Client: One residue stands out at this site: a glutamate on a strand of the target, a transglutaminase domain-containing protein from the DPANN group. The binder is a 77-residue minibinder.

Target sequence: MEDKKLEEILPALNNLAKVLPECWGADTSSDPESWNMFNRCYGQCAVTALLVQDYCGGKIVNCTLEVPRWGEKGKSVSYYFNKIGNLEIDLTKHQFPEDTEVPKGVDKKKDFPTTRDYVLFYEPTAKRYELLKERVEKELAKL
Starting binder sequence: QEEEEEEEEDEDAFFNFGSRAALLRLYRKHRKQVLELYALNSGDEAEVEKFKEAASTNKEKFFKLFKKMLRKYIRVR

Computed backbone of the complex, before any changes:
Amino acid sequence: MEDKKLEEILPALNNLAKVLPECWGADTSSDPESWNMFNRCYGQCAVTALLVQDYCGGKIVNCTLEVPRWGEKGKSVSYYFNKIGNLEIDLTKHQFPEDTEVPKGVDKKKDFPTTRDYVLFYEPTAKRYELLKERVEKELAKL
Amino acid sequence: QEEEEEEEEDEDAFFNFGSRAALLRLYRKHRKQVLELYALNSGDEAEVEKFKEAASTNKEKFFKLFKKMLRKYIRVR
């Protein structure tokens, strides 16, 4: 099952992995002031999960991620990525220290029909997503 | 390099990306995409050539490298 699903999504996943580092910027990050060229995916998890869903399918999932040694005592963050069958697709984990453990993703729908709907309801995220999407579309056309 | 042998002991763990036959099939059918993804992970063309060489000369190393690369983008639950 996951072997066949990975084969089906591999072309789109490869293309996204190729273009996203050039499309991410401070203006697509949830924390522009901390974003930098050495951590291009910083603050990009929600907008990236939206794009991965657009191109690869599946659903958006969330976990509460404990990031060791972020800040004074470590930091708990809300973290988004994708689920397709039993595969979790995560193109932004490398923003965190190598020893960061990512718990299993689950729905975070609140009162919305889907996690996608919940994420897009927050206007600043929706605006960053549209900006990133435009850049990704332009870069993908060049392939 | 020496850490790869310790990672080989970790291959006895339960966490894998499908069977070796499935990974070989993926590589043979989608060689360009796999190599491009590997290049993105390694950032070095010389490492891509080592991966390609392993595919024909050292199957154990090939699968170890392939799974390690896939774990950067994918988790199996």

The glutamate is Glu88. What meets it in the starting design?

Consultant: Two binder arginines. Arg75 and Arg77 each form a salt bridge with target Glu88, and Arg75 also pairs with it backbone to backbone. Farther along, binder Leu26 sits against target Leu6, Glu7 and Leu10, while binder Glu36 bridges target Lys18. Structures and binding outcomes here are all computed by a prediction model; no assay has measured any of them.

Client: Take G18F/Y73F, one mutation in a binder loop and one in helix 5. How does that design do?

Consultant: Its predicted affinity is higher, so both mutations join the parent sequence. Gly18 has no steady target contact, whereas Phe18 reaches target Asp3 and Leu6. Tyr73 touches target Leu91; Phe73 touches Leu91 and Leu13, and keeps its backbone pairing with Asp90. Extra nonpolar surface probably helps, though the pair can't be split into separate credits.

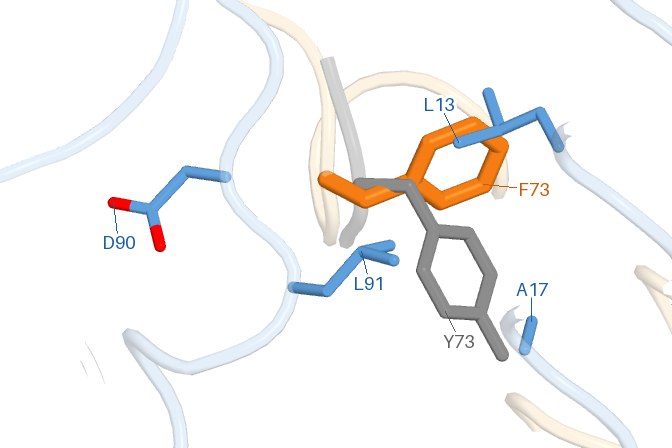
Close-up of Y73F with target Leu13, Ala17, Asp90 and Leu91 in blue, the old side chain gray and the new one orange. These views use one predicted model apiece and draw its polar contacts as dashes; the discussion ignores those that don't recur across predictions.

Client: On that new parent, what does F17A/H30D do, in helix 1 and a loop?

Consultant: Predicted binding is far weaker, and the parent sequence stands. Phe17 lies against target Glu2 and Leu87; Ala17 only grazes Asn86. His30 rests on target Leu10 and Pro11, but Asp30 holds no steady contact. Alanine is probably too small to replace the phenylalanine's contacts, though Asp30 may share the blame.

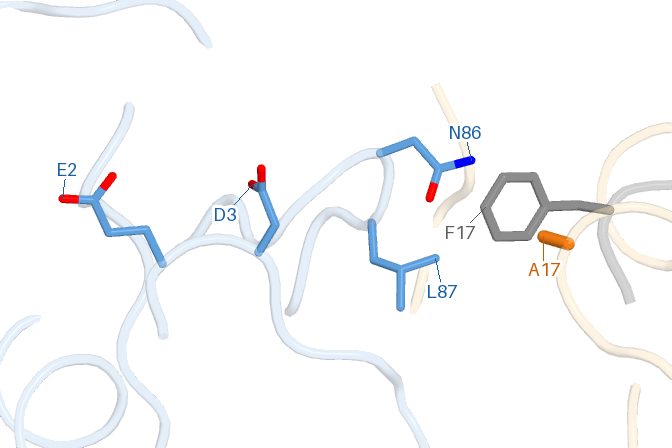
Close-up of F17A with target Glu2, Asp3, Asn86 and Leu87.

Client: And Q33R/R77Y, in helix 3 and the C-terminal loop?

Consultant: The modelled interface deteriorates badly, so neither mutation is kept. Tyr77 still touches target Glu88 and Lys104, but loses the arginine's salt bridge with Glu88, its backbone pairing with Asn86 and its side-chain hydrogen bond to the backbone of Val102. Arg33 keeps target Leu10 and trades Asn14 for Pro11. A likely factor is that tyrosine brings no positive charge to Glu88.

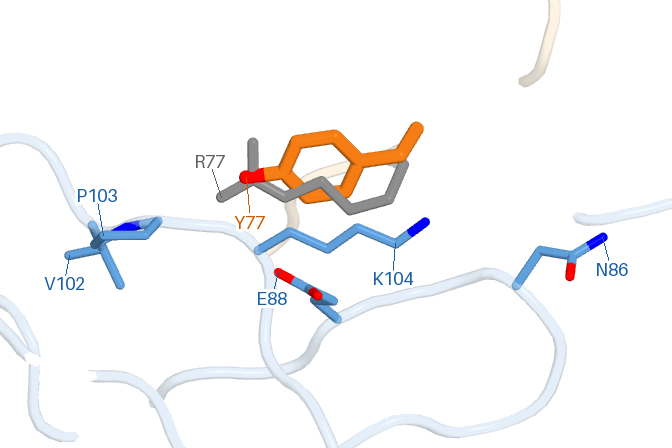
Close-up of R77Y with target Asn86, Glu88, Val102, Pro103 and Lys104.

Client: What about Q33G/L40W, both in helix 3?

Consultant: Computed binding goes down sharply, and the parent stays. Gln33 touches target Leu10 and Asn14; Gly33 has little left beyond a faint contact with Asn14. Trp40 gives up Lys18 but keeps Ala17, adds Pro21 and His94, and hydrogen-bonds to the backbone of Ala17. Those gains don't rescue the design, perhaps because glycine has no side chain to offer at position 33.

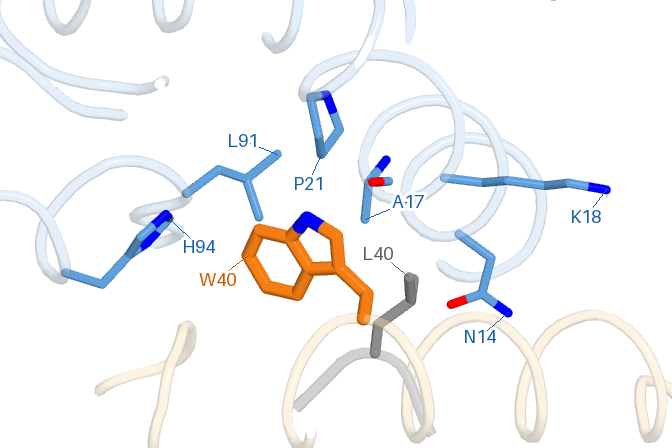
Close-up of L40W with target Asn14, Ala17, Lys18, Pro21, Leu91 and His94.

Client: How does K29L/F73L fare, in helices 2 and 5?

Consultant: Predicted affinity is essentially unchanged, so the parent sequence is retained. Leu29 loses the lysine's salt bridge with target Glu7 and merely brushes it. Leu73 keeps the backbone pairing with Asp90 and the contact with Leu91, but drops Leu13. Leucine is still nonpolar, which may be enough at position 73, although two opposing effects could also cancel.

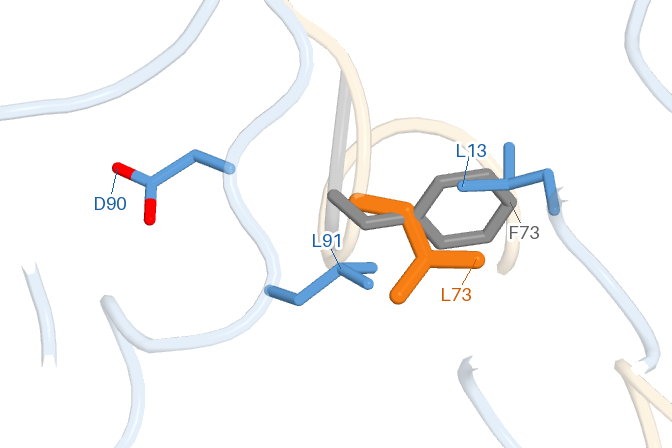
Close-up of F73L with target Leu13, Asp90 and Leu91.

Client: Next, F18Y/R77Q, with both mutations in loops?

Consultant: This design is predicted to bind far more weakly, and is dropped. Gln77 keeps the backbone pairing with target Asn86 and hydrogen-bonds to Glu88, but loses the salt bridge and the bond to the backbone of Val102. Binder Arg75 also loses its salt bridge with Asp90. Tyr18 keeps Asp3 and Leu6 and gains Glu2, yet the design still falls. Glutamine's lack of charge is a plausible cause.

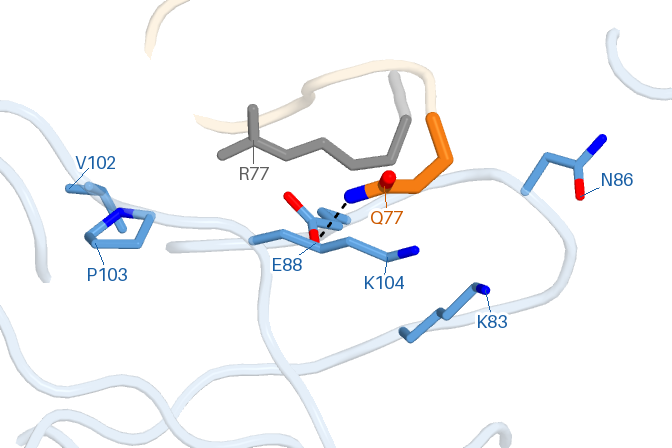
Close-up of R77Q with target Lys83, Asn86, Glu88, Val102, Pro103 and Lys104.

Client: Does E8D/L26I, in helices 1 and 2, change anything?

Consultant: Hardly: computed binding stays about level, and the parent is unchanged. Position 8 has no steady target contact with either acid. Ile26 keeps target Leu6 and Glu7 but gives up Leu10. Isoleucine is as nonpolar as leucine and similar in size, which probably explains why it is tolerated.

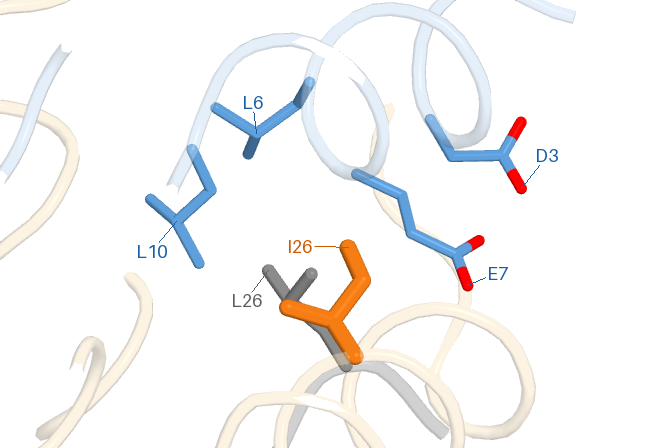
Close-up of L26I with target Asp3, Leu6, Glu7 and Leu10.

Client: What becomes of F18V/A22R, in a loop and helix 2?

Consultant: Predicted affinity is much lower, so the parent holds. Val18 loses the phenylalanine's contacts with target Asp3 and Leu6. Arg22 keeps the alanine's contact with Asp3 and adds a salt bridge to it, while binder Phe73 lets go of Leu13. Valine is probably too small for position 18; the new salt bridge, at any rate, doesn't make up the loss.

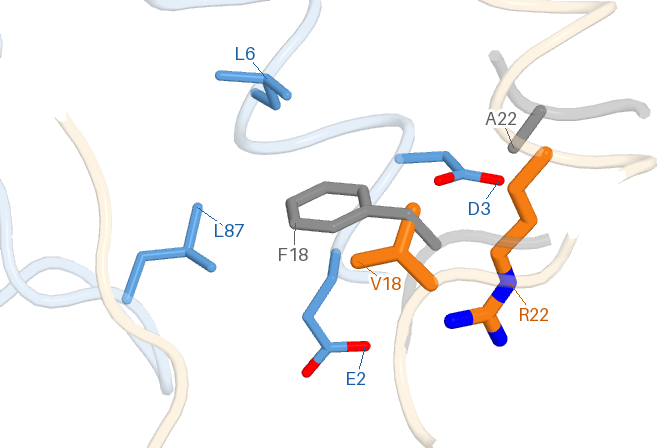
Close-up of F18V and A22R with target Glu2, Asp3, Leu6 and Leu87.

Client: Consider F17I/R75F, in helix 1 and the binder's strand.

Consultant: The modelled interface deteriorates severely, and the parent remains. The model settles on no reliable arrangement, so there are no new contacts to interpret. In the parent, Phe17 meets target Glu2 and Leu87, while Arg75 bridges Glu88 and Asp90, pairs with the backbone of Glu88 and touches Val102. Losing a positive charge that faces two acids likely contributes, but F17I isn't cleared.

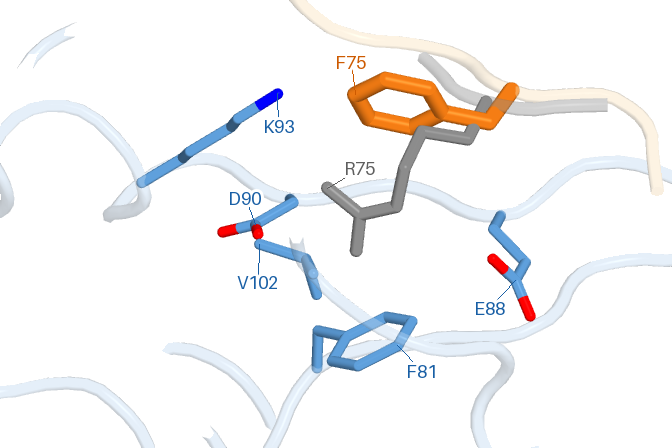
Close-up of R75F with target Phe81, Glu88, Asp90, Lys93 and Val102.

Client: And H30R/L40Y, in a loop and helix 3?

Consultant: Predicted binding is far weaker, so neither mutation carries forward. Arg30 touches target Leu10 and Pro11 just as His30 does. Tyr40 keeps Ala17 but swaps Lys18 for Pro21. These modest shifts don't explain so large a drop.

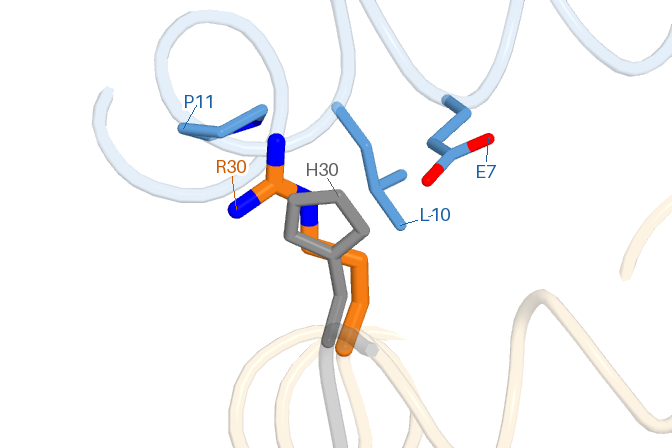
Close-up of H30R with target Glu7, Leu10 and Pro11.

Client: What does L26D/H30F do, in helix 2 and the loop after it?

Consultant: It is predicted to weaken binding greatly, and the parent is kept. Again the model finds no dependable placement. Leu26 normally rests on target Leu6, Glu7 and Leu10, and His30 on Leu10 and Pro11. An aspartate among leucines and beside a glutamate is a probable problem; the effect of Phe30 can't be read.

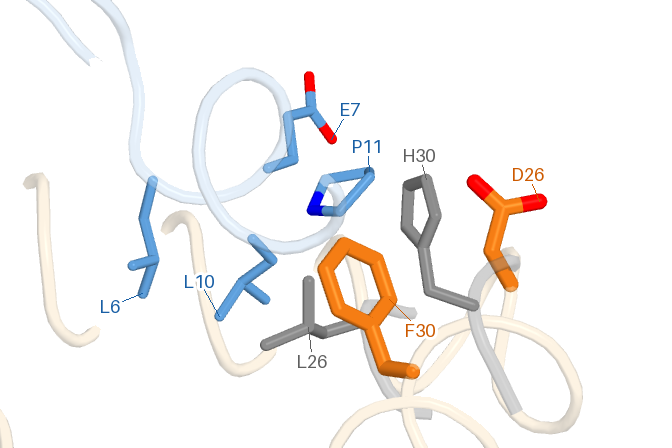
Close-up of H30F and L26D with target Leu6, Glu7, Leu10 and Pro11.

Client: How about Q33N/R77E, in helix 3 and the C-terminal loop?

Consultant: Computed binding falls steeply, leaving the parent in place. Glu77 keeps the backbone pairing with target Asn86 but turns its side chain to a salt bridge with Lys83, and its charge sits close to that of Glu88. Repulsion there is the likely trouble. Asn33 keeps Leu10 and Asn14 and even gains a hydrogen bond to Asn14, without saving the design.

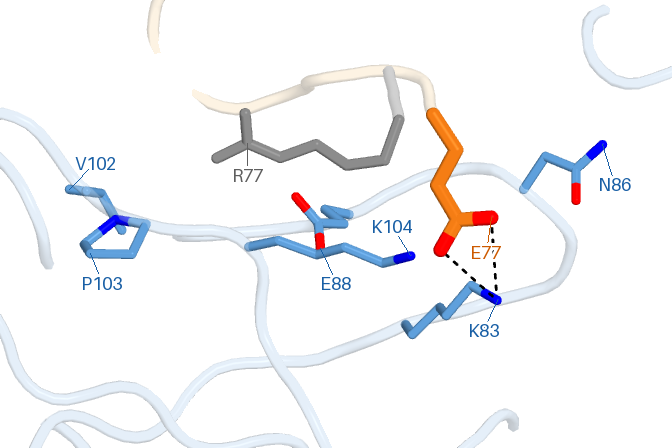
Close-up of R77E with target Lys83, Asn86, Glu88, Val102, Pro103 and Lys104.

Client: Then F18Y/L26I, in a loop and helix 2?

Consultant: Predicted affinity is lower, though not drastically, and the parent sequence stays. Tyr18 keeps target Asp3 and Leu6 and adds Leu87, while binder Phe17 loses Leu87. Ile26 holds only Leu6, giving up Glu7 and Leu10. L26I is neutral alongside E8D, so the more polar tyrosine is a suspect, but the pairing leaves this open.

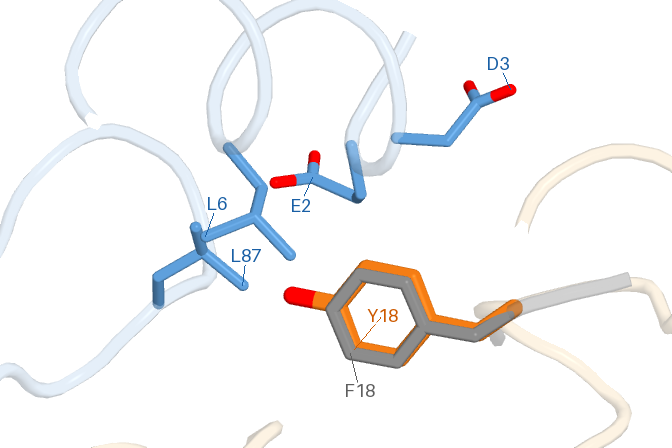
Close-up of F18Y with target Glu2, Asp3, Leu6 and Leu87.

Client: What of F18W/L70K, in a loop and helix 5?

Consultant: Predicted binding is far weaker, and the parent survives. The model gives no trustworthy placement, so Trp18 can't be judged by its contacts. In the parent, Phe18 touches target Asp3 and Leu6, and Leu70 also touches Leu6. A charged lysine probably suits that leucine poorly.

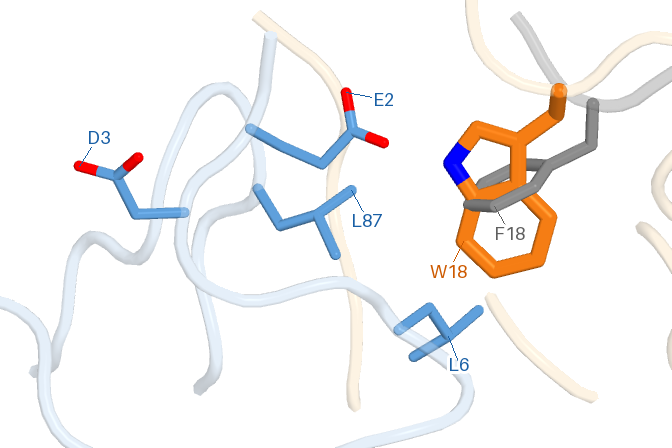
Close-up of F18W with target Glu2, Asp3, Leu6 and Leu87.

Client: And K29R/R77N, in helix 2 and the C-terminal loop?

Consultant: The modelled interface deteriorates, less severely than with the other replacements of Arg77, and the parent is kept. Arg29 preserves the salt bridge with target Glu7. Asn77 keeps the backbone pairing with Asn86 and hydrogen-bonds to Glu88, but loses the salt bridge and the bond to the backbone of Val102; binder Arg75 loses its bridge to Asp90. Missing charge at position 77 is the likelier weakness.

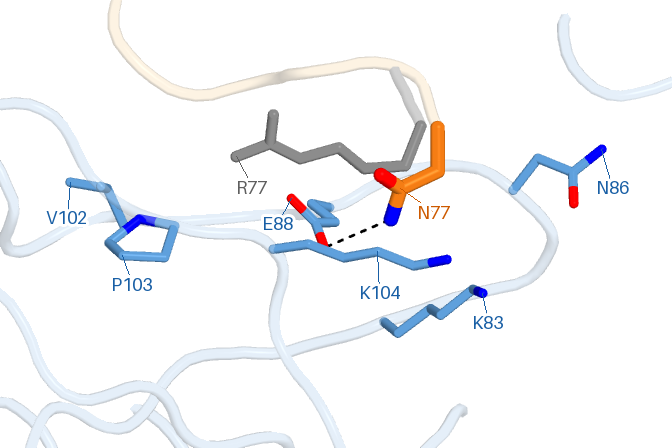
Close-up of R77N with target Lys83, Asn86, Glu88, Val102, Pro103 and Lys104.

Client: What does F15T/Q33S do, in helices 1 and 3?

Consultant: Computed binding goes up, and both mutations enter the parent sequence. Position 15 has no steady target contact before or after. Ser33 keeps the glutamine's contacts with target Leu10 and Asn14. Elsewhere, binder His30 gains a hydrogen bond to the backbone of Glu7, while Ala22 loses Asp3 and Leu70 loses Leu6. This mixed picture doesn't clearly explain the gain, or say which mutation earns it.

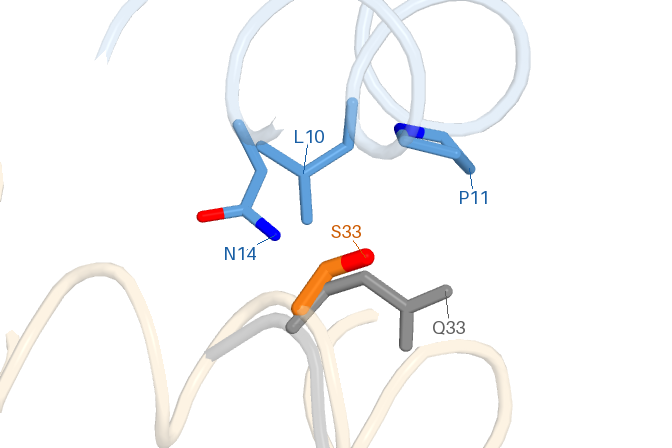
Close-up of Q33S with target Leu10, Pro11 and Asn14.

Client: So which design comes out best overall?

Consultant: The one carrying F15T, G18F, Q33S and Y73F, with predicted affinity far higher than the starting design's.

Best binder sequence: QEEEEEEEEDEDAFTNFFSRAALLRLYRKHRKSVLELYALNSGDEAEVEKFKEAASTNKEKFFKLFKKMLRKFIRVR

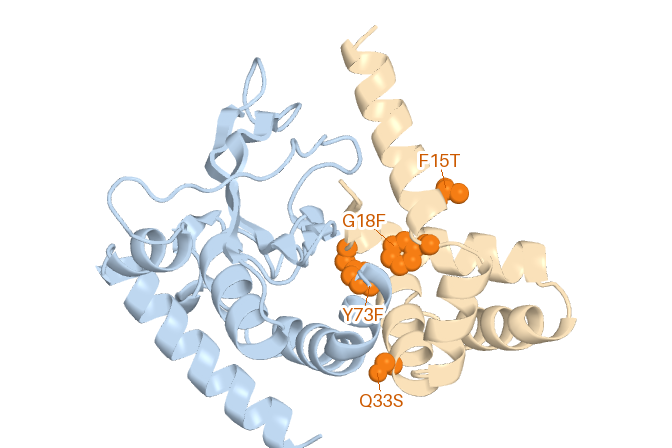
The whole final complex, with the target pale blue, the binder pale orange and the side chains that differ from the start shown as orange spheres.

Client: What does this target want from a binder?

Consultant: The predictions favor positive charge opposite the target's acidic strand. Arg77 answers Glu88, and every design replacing it, with Tyr, Gln, Glu or Asn, scores lower; a negative charge there looks especially unsuitable. Arg75, facing Glu88 and Asp90, also seems worth keeping, on the strength of one paired test.

Around target Leu6, Leu10, Leu13, Leu87 and Leu91, they favor nonpolar side chains. Phenylalanine looks best at positions 17 and 18, since every design that changes either one falls. Position 73 appears to accept Phe or Leu, and position 26 Leu or perhaps Ile, but probably not Asp.

In helix 3, a small polar serine fits at position 33, while Gly, Arg and Asn appear only in designs that lose. Leu40 seems preferable to Trp or Tyr. Keeping His30 is also the safer choice, since Asp, Arg and Phe all sit in losing pairs. Glu36, which bridges target Lys18, is never varied, so its value is only inferred.

Every design here changes two residues at once, so these are leanings about single positions, not proofs. A new contact is no guarantee either: several designs gain one and are still predicted to bind less well.